Biochemist: The target is a bacterial transcriptional regulator, and this sequence may be one domain of it: MHDRSEAIHRLKIVEGHIRGIQKMLEEDAYCIDVIRQIQAVQSSLNKVSTLLLEQHLNSCVITAVQGEDPKERERVLKEISDVFEAATRV
The starting binder, our first working design, is: RRRRRRRRRRREFVEELRLIAIENAVRQATEMFQLAVRLYFIFMSSPKASPSLKRRVERMLRRNYRRLLRVVRERRRLRRRR

Co-folded model of the target and the binder:
């Protein structure tokens, strides 16, 4: 649907970061230091989710506003509301 | 050269992790609120959006604002160490 190259790039960076965490564990790193790195990965994944949500909302909102079907507009708004609810959970 | 206060260092790390988590939550809530504002203006500027649809979008904007305020208040509380 949309250009997903940025999301894929960000996920490749996360993949490398996770491998670094695995290496830290293999080298017996202090657990709090490992947890700090896990939190950085979580933040990076949240950014990927936000990017995908923004792209989806931009596409769905524009289509719904420009469309002729009032029922589809209401359906899309409900979907948007549900997605916002899910995305703001921490 | 490293401090030998393992018990105090452990408490300090837990507090640091909490601060990092709340900073991330504020950043995410800010991004979500910014998206909700953009959605709000798109729908409010559209002649095809019904009054009920506009009210729904306004409620969604208010909900996201309240969530942002909640995490910002929590960040303030954690920074002040109440």
């Amino acid at each position: 649907m949309h250009d997903r190259s940025e999301a894929i790039h960000r996920l490749k960076i996360v993949e490398g970061h996770i491998r670094g965490i695995q290496k830290m564990l293999e080298e017996d790193a202090y657990c709090i230091d490992v947890i700090r790195q896990i939190q950085a990965v979580q933040s990076s994944l949240n950014k990927v989710s936000t990017l995908l949500l923004e792209q989806h909302l931009n596409s769905c909102v524009i289509t719904a506003v420009q469309g002729e079907d009032p029922k589809e507009r209401e359906r899309v708004l409900k979907e948007i509301s549900d997605v916002f609810e899910a995305a703001t959970r921490v | 050269r490293r401090r030998r206060r393992r018990r105090r260092r452990r408490r300090e790390f837990v507090e640091e992790l909490r601060l990092i988590a709340i900073e991330n939550a504020v950043r995410q809530a800010t991004e979500m609120f910014q998206l909700a504002v953009r959605l709000y203006f798109i729908f409010m500027s559209s002649p095809k959006a019904s009054p009920s649809l506009k009210r729904r979008v306004e409620r969604m904007l208010r909900r996201n604002y309240r969530r942002l305020l909640r995490v910002v208040r929590e960040r303030r509380r954690l920074r002040r160490r109440r």
Structures and outcomes here are all computed, not measured, so treat each effect as likely but unverified. Take helix 1 first: what does a mutant with isoleucine in place of Leu17 and glutamine in place of Leu39 do?

Structural biologist: It is predicted to bind far more weakly, so the working design stays. The binder's Leu17 touches target Ile32, Ile35 and Arg36, and its backbone hydrogen-bonds to target Gln39. Leu39 rests against target Val61. The mutant's binding position can't be predicted reliably, so its new contacts are unknown. Glutamine's polarity probably suits Val61 poorly, but the two substitutions aren't separated.

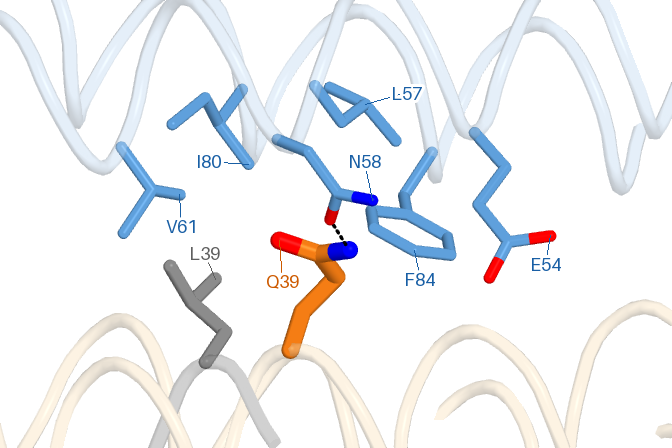
Glutamine in place of binder Leu39, with the old side chain gray, the new one orange and target Glu54, Leu57, Asn58, Val61, Ile80 and Phe84 blue. Each close-up shows one of several predicted models, with close polar atoms joined by dashes; some don't hold up in repeat predictions, and the text doesn't count them.

Biochemist: What about threonine in place of Phe13, serine in place of Leu39 and leucine in place of Ile42, all in helix 1, plus arginine in place of the loop's Lys48?

Structural biologist: This mutant ranks far worse and is dropped. In the working design, Phe13 meets target Ile32, while Leu39 and Ile42 meet Val61. Lys48 hydrogen-bonds to the backbone of target Gln66 and forms a salt bridge with Glu68. Again no trustworthy placement emerges. Smaller, more polar side chains at 13 and 39 may cost nonpolar contact, though no single substitution can be blamed.

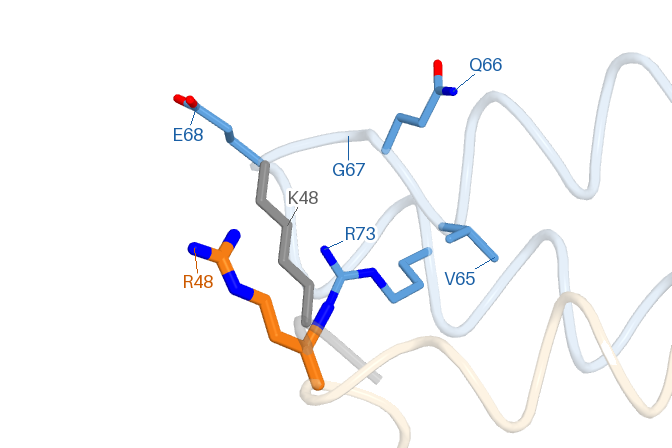
Arginine in place of binder Lys48, with target Val65, Gln66, Gly67, Glu68 and Arg73.

Biochemist: And asparagine in place of Leu35, a single substitution in the middle of helix 1?

Structural biologist: Predicted affinity is far lower, and here one substitution accounts for it. Leu35 packs against target Leu53, Glu54 and Phe84. Asparagine is polar, which likely suits Leu53 and Phe84 badly. The model finds no dependable position for the mutant, and Leu35 stays.

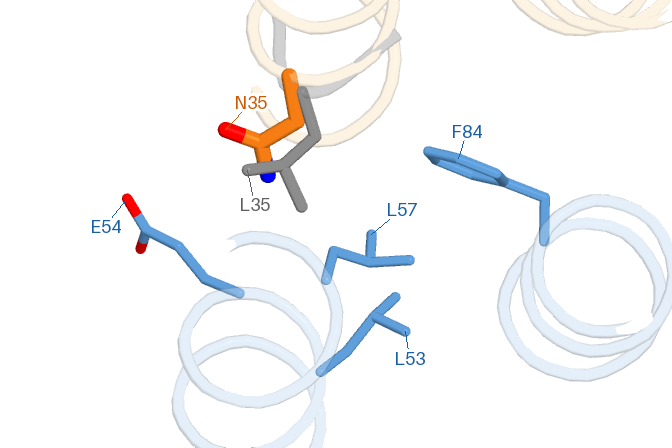
Asparagine in place of binder Leu35, the mutant laid onto the earlier design's pose, with target Leu53, Glu54, Leu57 and Phe84.

Biochemist: Suppose the side chains are large and aromatic instead: tryptophan in place of Leu35 and tyrosine in place of Leu39?

Structural biologist: That pair is predicted to be severely damaging, so both leucines remain. They contact target Leu53, Glu54 and Phe84 from position 35, and Val61 from position 39. The mutant's own contacts can't be read with any confidence. The added bulk may not fit, but which residue matters more is unresolved.

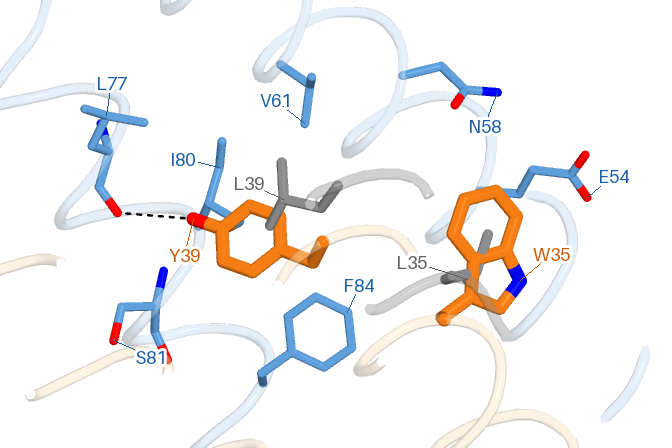
Tryptophan in place of binder Leu35 and tyrosine in place of Leu39, with target Glu54, Asn58, Val61, Leu77, Ile80, Ser81 and Phe84.

Biochemist: Now asparagine in place of Arg38 in helix 1, with methionine in place of Ser46 in the loop?

Structural biologist: Expected to hurt badly; neither is kept. Arg38 forms a salt bridge with target Glu54, while Ser46 makes only slight contact with Val65. Uncharged asparagine can't replace that salt bridge, a plausible part of the loss. Methionine's share is unknown, as the mutant has no reliable placement.

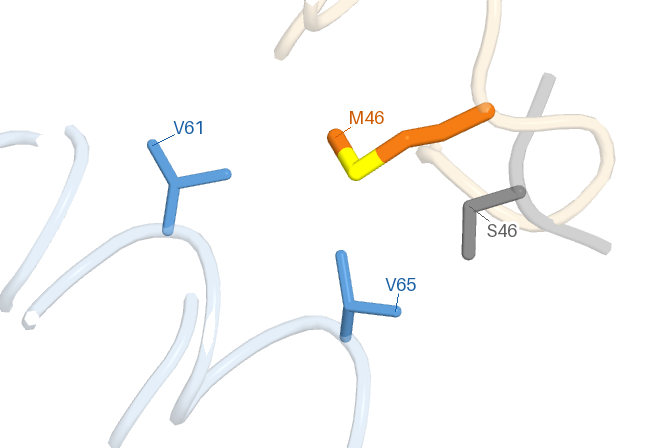
Methionine in place of binder Ser46, with target Val61 and Val65.

Biochemist: What of four helix 1 substitutions: proline in place of Arg9, leucine in place of Phe13, aspartate in place of Glu16 and asparagine in place of Leu35?

Structural biologist: The mutant ranks far worse, and the working design is unchanged. Arg9 has no lasting contact with the target, Phe13 touches Ile32, Glu16 pairs with Arg36, and Leu35 packs as before. Asparagine at 35 is enough by itself to produce a large predicted loss, so the other three can't be judged. Their new contacts are unresolved too.

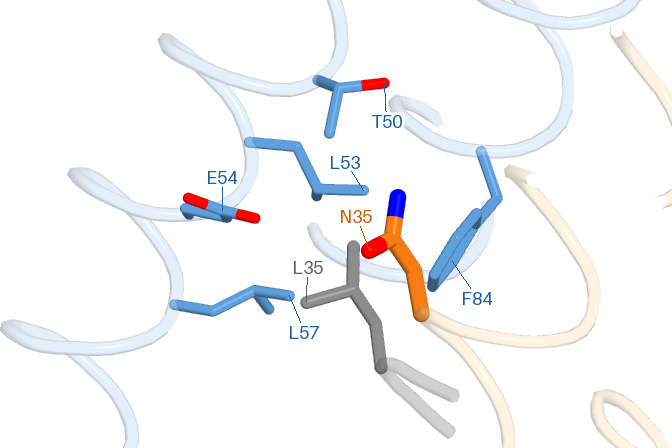
Asparagine in place of binder Leu35, with target Thr50, Leu53, Glu54, Leu57 and Phe84.

Biochemist: Then glutamate in place of Leu35, together with serine in place of Arg38?

Structural biologist: Much weaker binding is predicted, so both original residues stay. Leu35 sits against target Leu53, Glu54 and Phe84, and Arg38 pairs with that same Glu54. The swap puts a negative charge near Glu54 and removes a positive one, probably an unfavorable combination. The substitutions aren't tested apart, and the mutant's pose is uncertain.

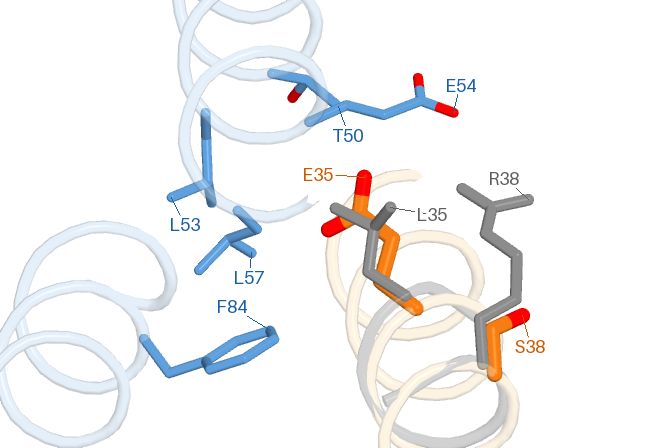
Glutamate in place of binder Leu35 and serine in place of Arg38, the mutant laid onto the earlier design's pose, with target Thr50, Leu53, Glu54, Leu57 and Phe84.

Biochemist: Consider lysine in place of Ser50 in the loop and isoleucine in place of Met60 in helix 2.

Structural biologist: Together they are predicted to be advantageous, and both are carried forward. Ser50 only grazes target Glu74, and Lys50 has no steady contact. Met60 touches Ile80, Ser81 and Phe84; Ile60 keeps the last two. Nearby, Ile42 gains Val65, but Met32 loses Thr50 and Phe43 loses Val61. These mixed changes don't explain the gain.

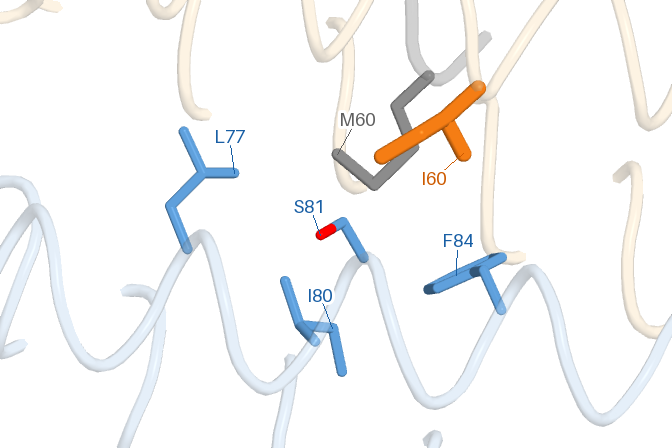
Isoleucine in place of binder Met60, with target Leu77, Ile80, Ser81 and Phe84.

Biochemist: On that new working design, what follows from valine in place of the loop's Lys48 and aspartate in place of Arg56 in helix 2?

Structural biologist: Predicted affinity is lower, so Lys48 and Arg56 stay. Lys48 hydrogen-bonds to the backbone of target Gln66 and Gly67, whereas Val48 packs on Arg73. Arg56 pairs with Glu74 and touches Leu77; Asp56 merely brushes Ser81. Losing a positive charge opposite Glu74 likely contributes, but the pair can't be split.

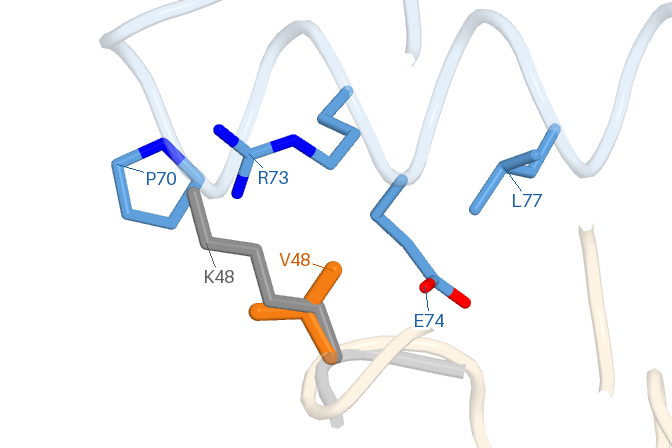
Valine in place of binder Lys48, the old binder laid onto the new pose, with target Pro70, Arg73, Glu74 and Leu77.

Biochemist: What does glutamate in place of Phe13, near the start of helix 1, do alone?

Structural biologist: It is predicted to bind more tightly, so Glu13 joins the working design. Both side chains contact target Ile32. Elsewhere, Arg38 and Ile42 gain Leu57, while Gln28 loses its hydrogen bond to the Ala87 backbone. The contacts offer no clear reason for the gain, though an aromatic side chain is evidently not required here.

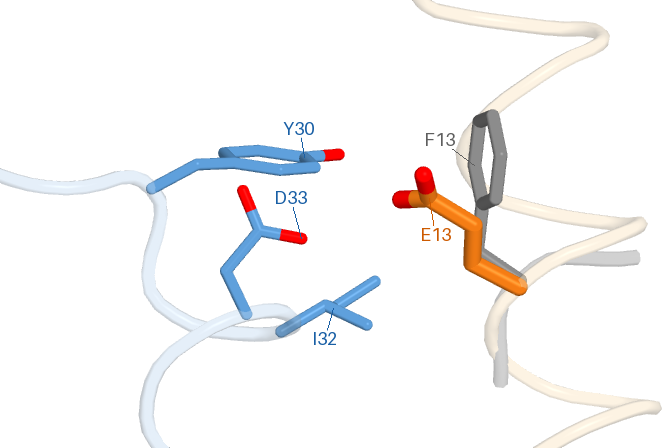
Glutamate in place of binder Phe13, the old binder laid onto the new pose, with target Tyr30, Ile32 and Asp33.

Biochemist: And glutamine in place of Met32 in helix 1, with valine in place of Arg67 in helix 2?

Structural biologist: This mutant ranks far worse and is set aside. Met32 packs on target Leu53 and Phe84; Gln32 instead touches Thr88 and hydrogen-bonds to the Ala87 backbone. Arg67's contacts with Thr88 give way to Val67 against Val90. Glu31 also loses its salt bridge with Lys47. Giving up nonpolar contact at 32 is a likely factor, but Val67 is not ruled out.

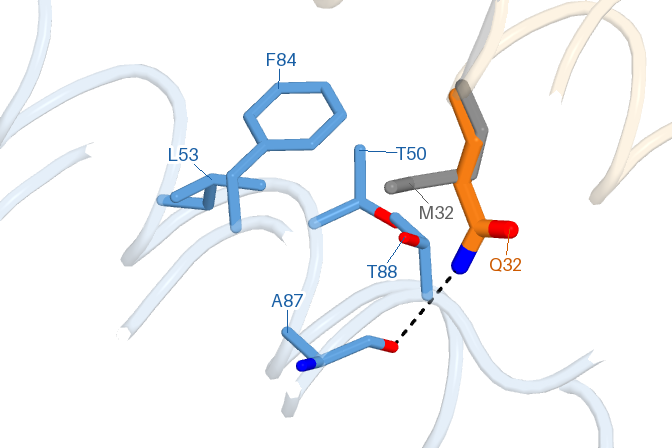
Glutamine in place of binder Met32, with target Thr50, Leu53, Phe84, Ala87 and Thr88.

Biochemist: How does aspartate in place of Leu39 fare by itself?

Structural biologist: It is predicted to be highly damaging, and Leu39 is retained. Leu39 now lies against target Leu57, Ile80 and Phe84. A charged aspartate is probably a poor match for three nonpolar neighbors. Its actual contacts remain unknown, since the model can't place this mutant reliably.

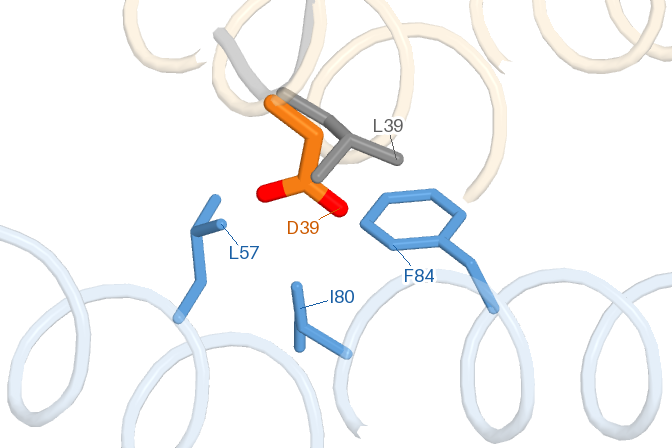
Aspartate in place of binder Leu39, the mutant laid onto the earlier design's pose, with target Leu57, Ile80 and Phe84.

Biochemist: Next, aspartate in place of Arg6 and phenylalanine in place of Met32, both in helix 1?

Structural biologist: Predicted affinity is about the same, so neither is adopted. Position 6 has no steady target contact either way. Met32 packs on Leu53 and Phe84, while Phe32 packs on Thr88. Phenylalanine is also nonpolar, which may be why it is tolerated in this pairing.

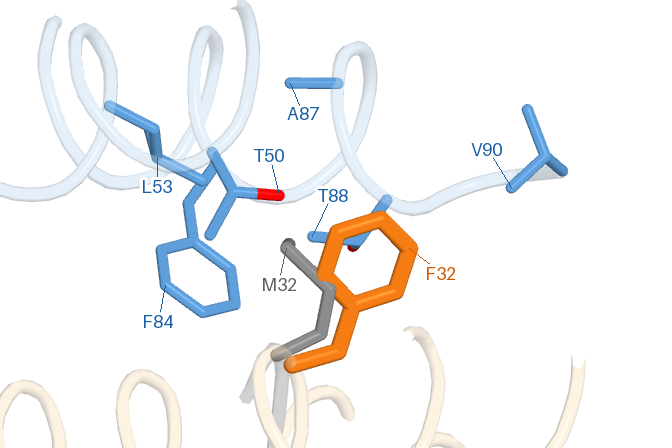
Phenylalanine in place of binder Met32, with target Thr50, Leu53, Phe84, Ala87, Thr88 and Val90.

Biochemist: Try four together: threonine in place of Ile20 in helix 1, then glutamine in place of Leu53, alanine in place of Arg59 and threonine in place of Asn64 in helix 2.

Structural biologist: The set is expected to help, and all four are carried forward. Position 20 makes only slight contact before and after, and position 59 none that lasts. Leu53 touches target Glu74 and Lys78; Gln53 hydrogen-bonds to Glu74 and packs on Leu77. Asn64 meets Thr88, whereas Thr64 meets Phe84. Polar glutamine plausibly suits Glu74 better, but the credit can't be divided.

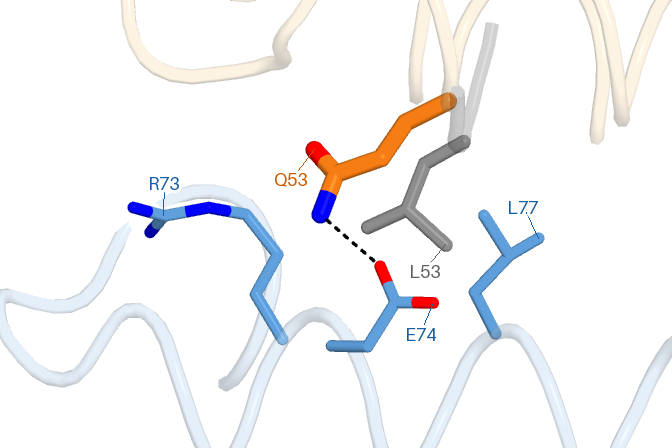
Glutamine in place of binder Leu53, the old binder laid onto the new pose, with target Arg73, Glu74 and Leu77.

Biochemist: What about asparagine in place of Ala21, aspartate in place of Asn24, phenylalanine in place of Ile42 and methionine in place of Phe43, all in helix 1?

Structural biologist: Much weaker binding is predicted, and the working design holds. Asn21 still just grazes Gln39, while Asp24 gains a hydrogen bond to Ser43. Ile42 leaves Ile62 and Val65, and Phe42 packs on Val61, Ala64 and Leu77. Met43 keeps Leu77 but not Val65. The changed side-chain sizes at 42 and 43 may disturb the packing, though all four substitutions are entangled.

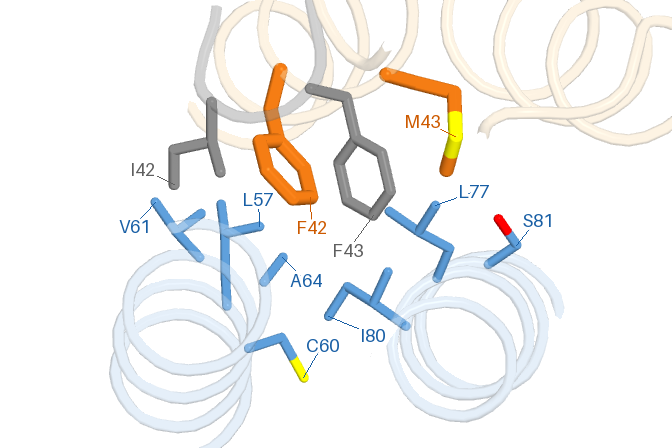
Phenylalanine in place of binder Ile42 and methionine in place of Phe43, with target Leu57, Cys60, Val61, Ala64, Leu77, Ile80 and Ser81.

Biochemist: And tyrosine in place of Gln28 in helix 1, with valine in place of Arg67 in helix 2?

Structural biologist: The pair ranks better, so Tyr28 and Val67 enter the working design. Gln28 touches target Asn46 and hydrogen-bonds to the Ala87 backbone; Tyr28 packs on Asn46, Thr50 and Ala87. Val67 only skims Thr88, which Arg67 packs against. Tyrosine's larger surface may help, but its effect isn't isolated. Val67 is evidently acceptable in this pairing, unlike its earlier one with Gln32.

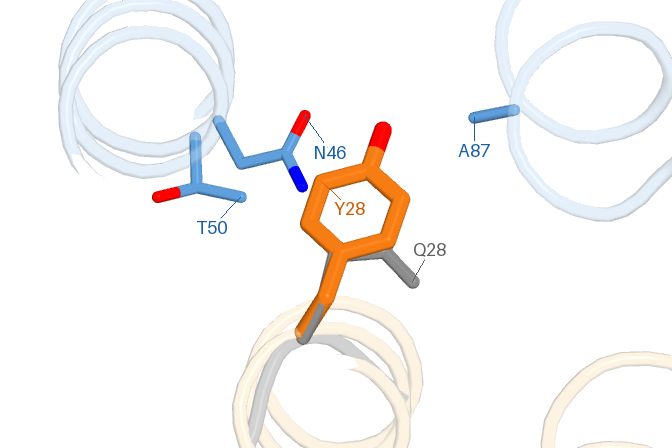
Tyrosine in place of binder Gln28, with target Asn46, Thr50 and Ala87.

Biochemist: Finally for helix 1, arginine in place of Ala25 and aspartate in place of Glu31?

Structural biologist: No real change is predicted, so Ala25 and Glu31 stay. Position 25 has no steady contact in either version. Glu31 pairs with target Lys47 and both hydrogen-bonds to and packs on Thr50. Asp31 keeps the salt bridge and the packing but not the hydrogen bond. The retained negative charge probably explains much of the tolerance.

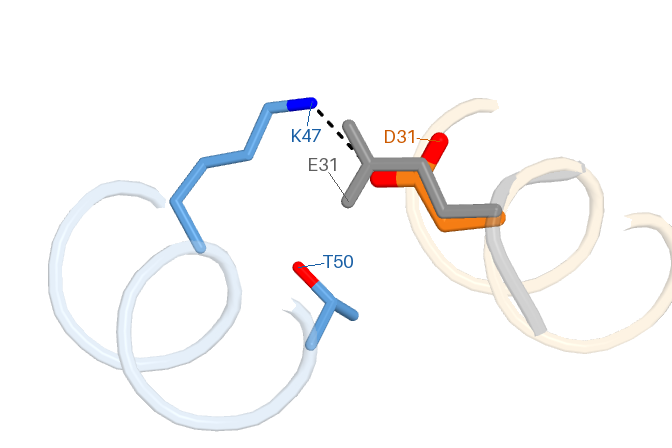
Aspartate in place of binder Glu31, with target Lys47 and Thr50.

Biochemist: Which design is best overall?

Structural biologist: The one carrying Glu13, Thr20, Tyr28, Lys50, Gln53, Ala59, Ile60, Thr64 and Val67. It is predicted to bind far more tightly than the start: RRRRRRRRRRREEVEELRLTAIENAVRYATEMFQLAVRLYFIFMSSPKAKPSQKRRVEAILRRTYRVLLRVVRERRRLRRRR

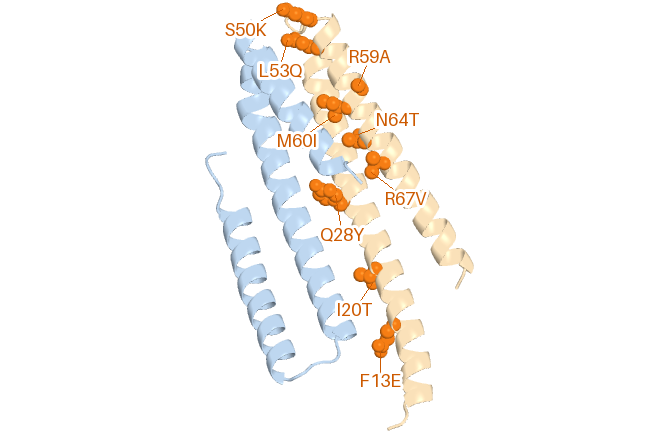
The whole final complex, target pale blue and binder pale orange, with the side chains that differ from the start as orange spheres.

Biochemist: So what does this target want from a binder?

Structural biologist: The predictions favor a nonpolar stripe along helix 1. Leu35 and Leu39 are its clearest anchors, against target Leu53, Leu57, Ile80 and Phe84. Asparagine at 35 and aspartate at 39 are each predicted to be very damaging alone, and every other replacement tried there fails in combination. Position 32 seems to want a nonpolar side chain: phenylalanine is tolerated, while glutamine appears in a poor pair. Ile42 and Phe43 are best kept, though their individual weight is untested.

Biochemist: And around that stripe?

Structural biologist: Charge and polarity should match the target. A negative side chain at 31 suits Lys47, and Lys48 suits the Gln66 to Glu68 loop, although its replacements were only tried alongside others. Gln53 facing Glu74 and Tyr28 beside Asn46, Thr50 and Ala87 both belong to favorable sets. Position 13 accepts glutamate, for reasons the contacts leave open. What to avoid, above all, is polar or charged side chains at 35 and 39. Bulky aromatics there also look risky, but that rests on one paired test.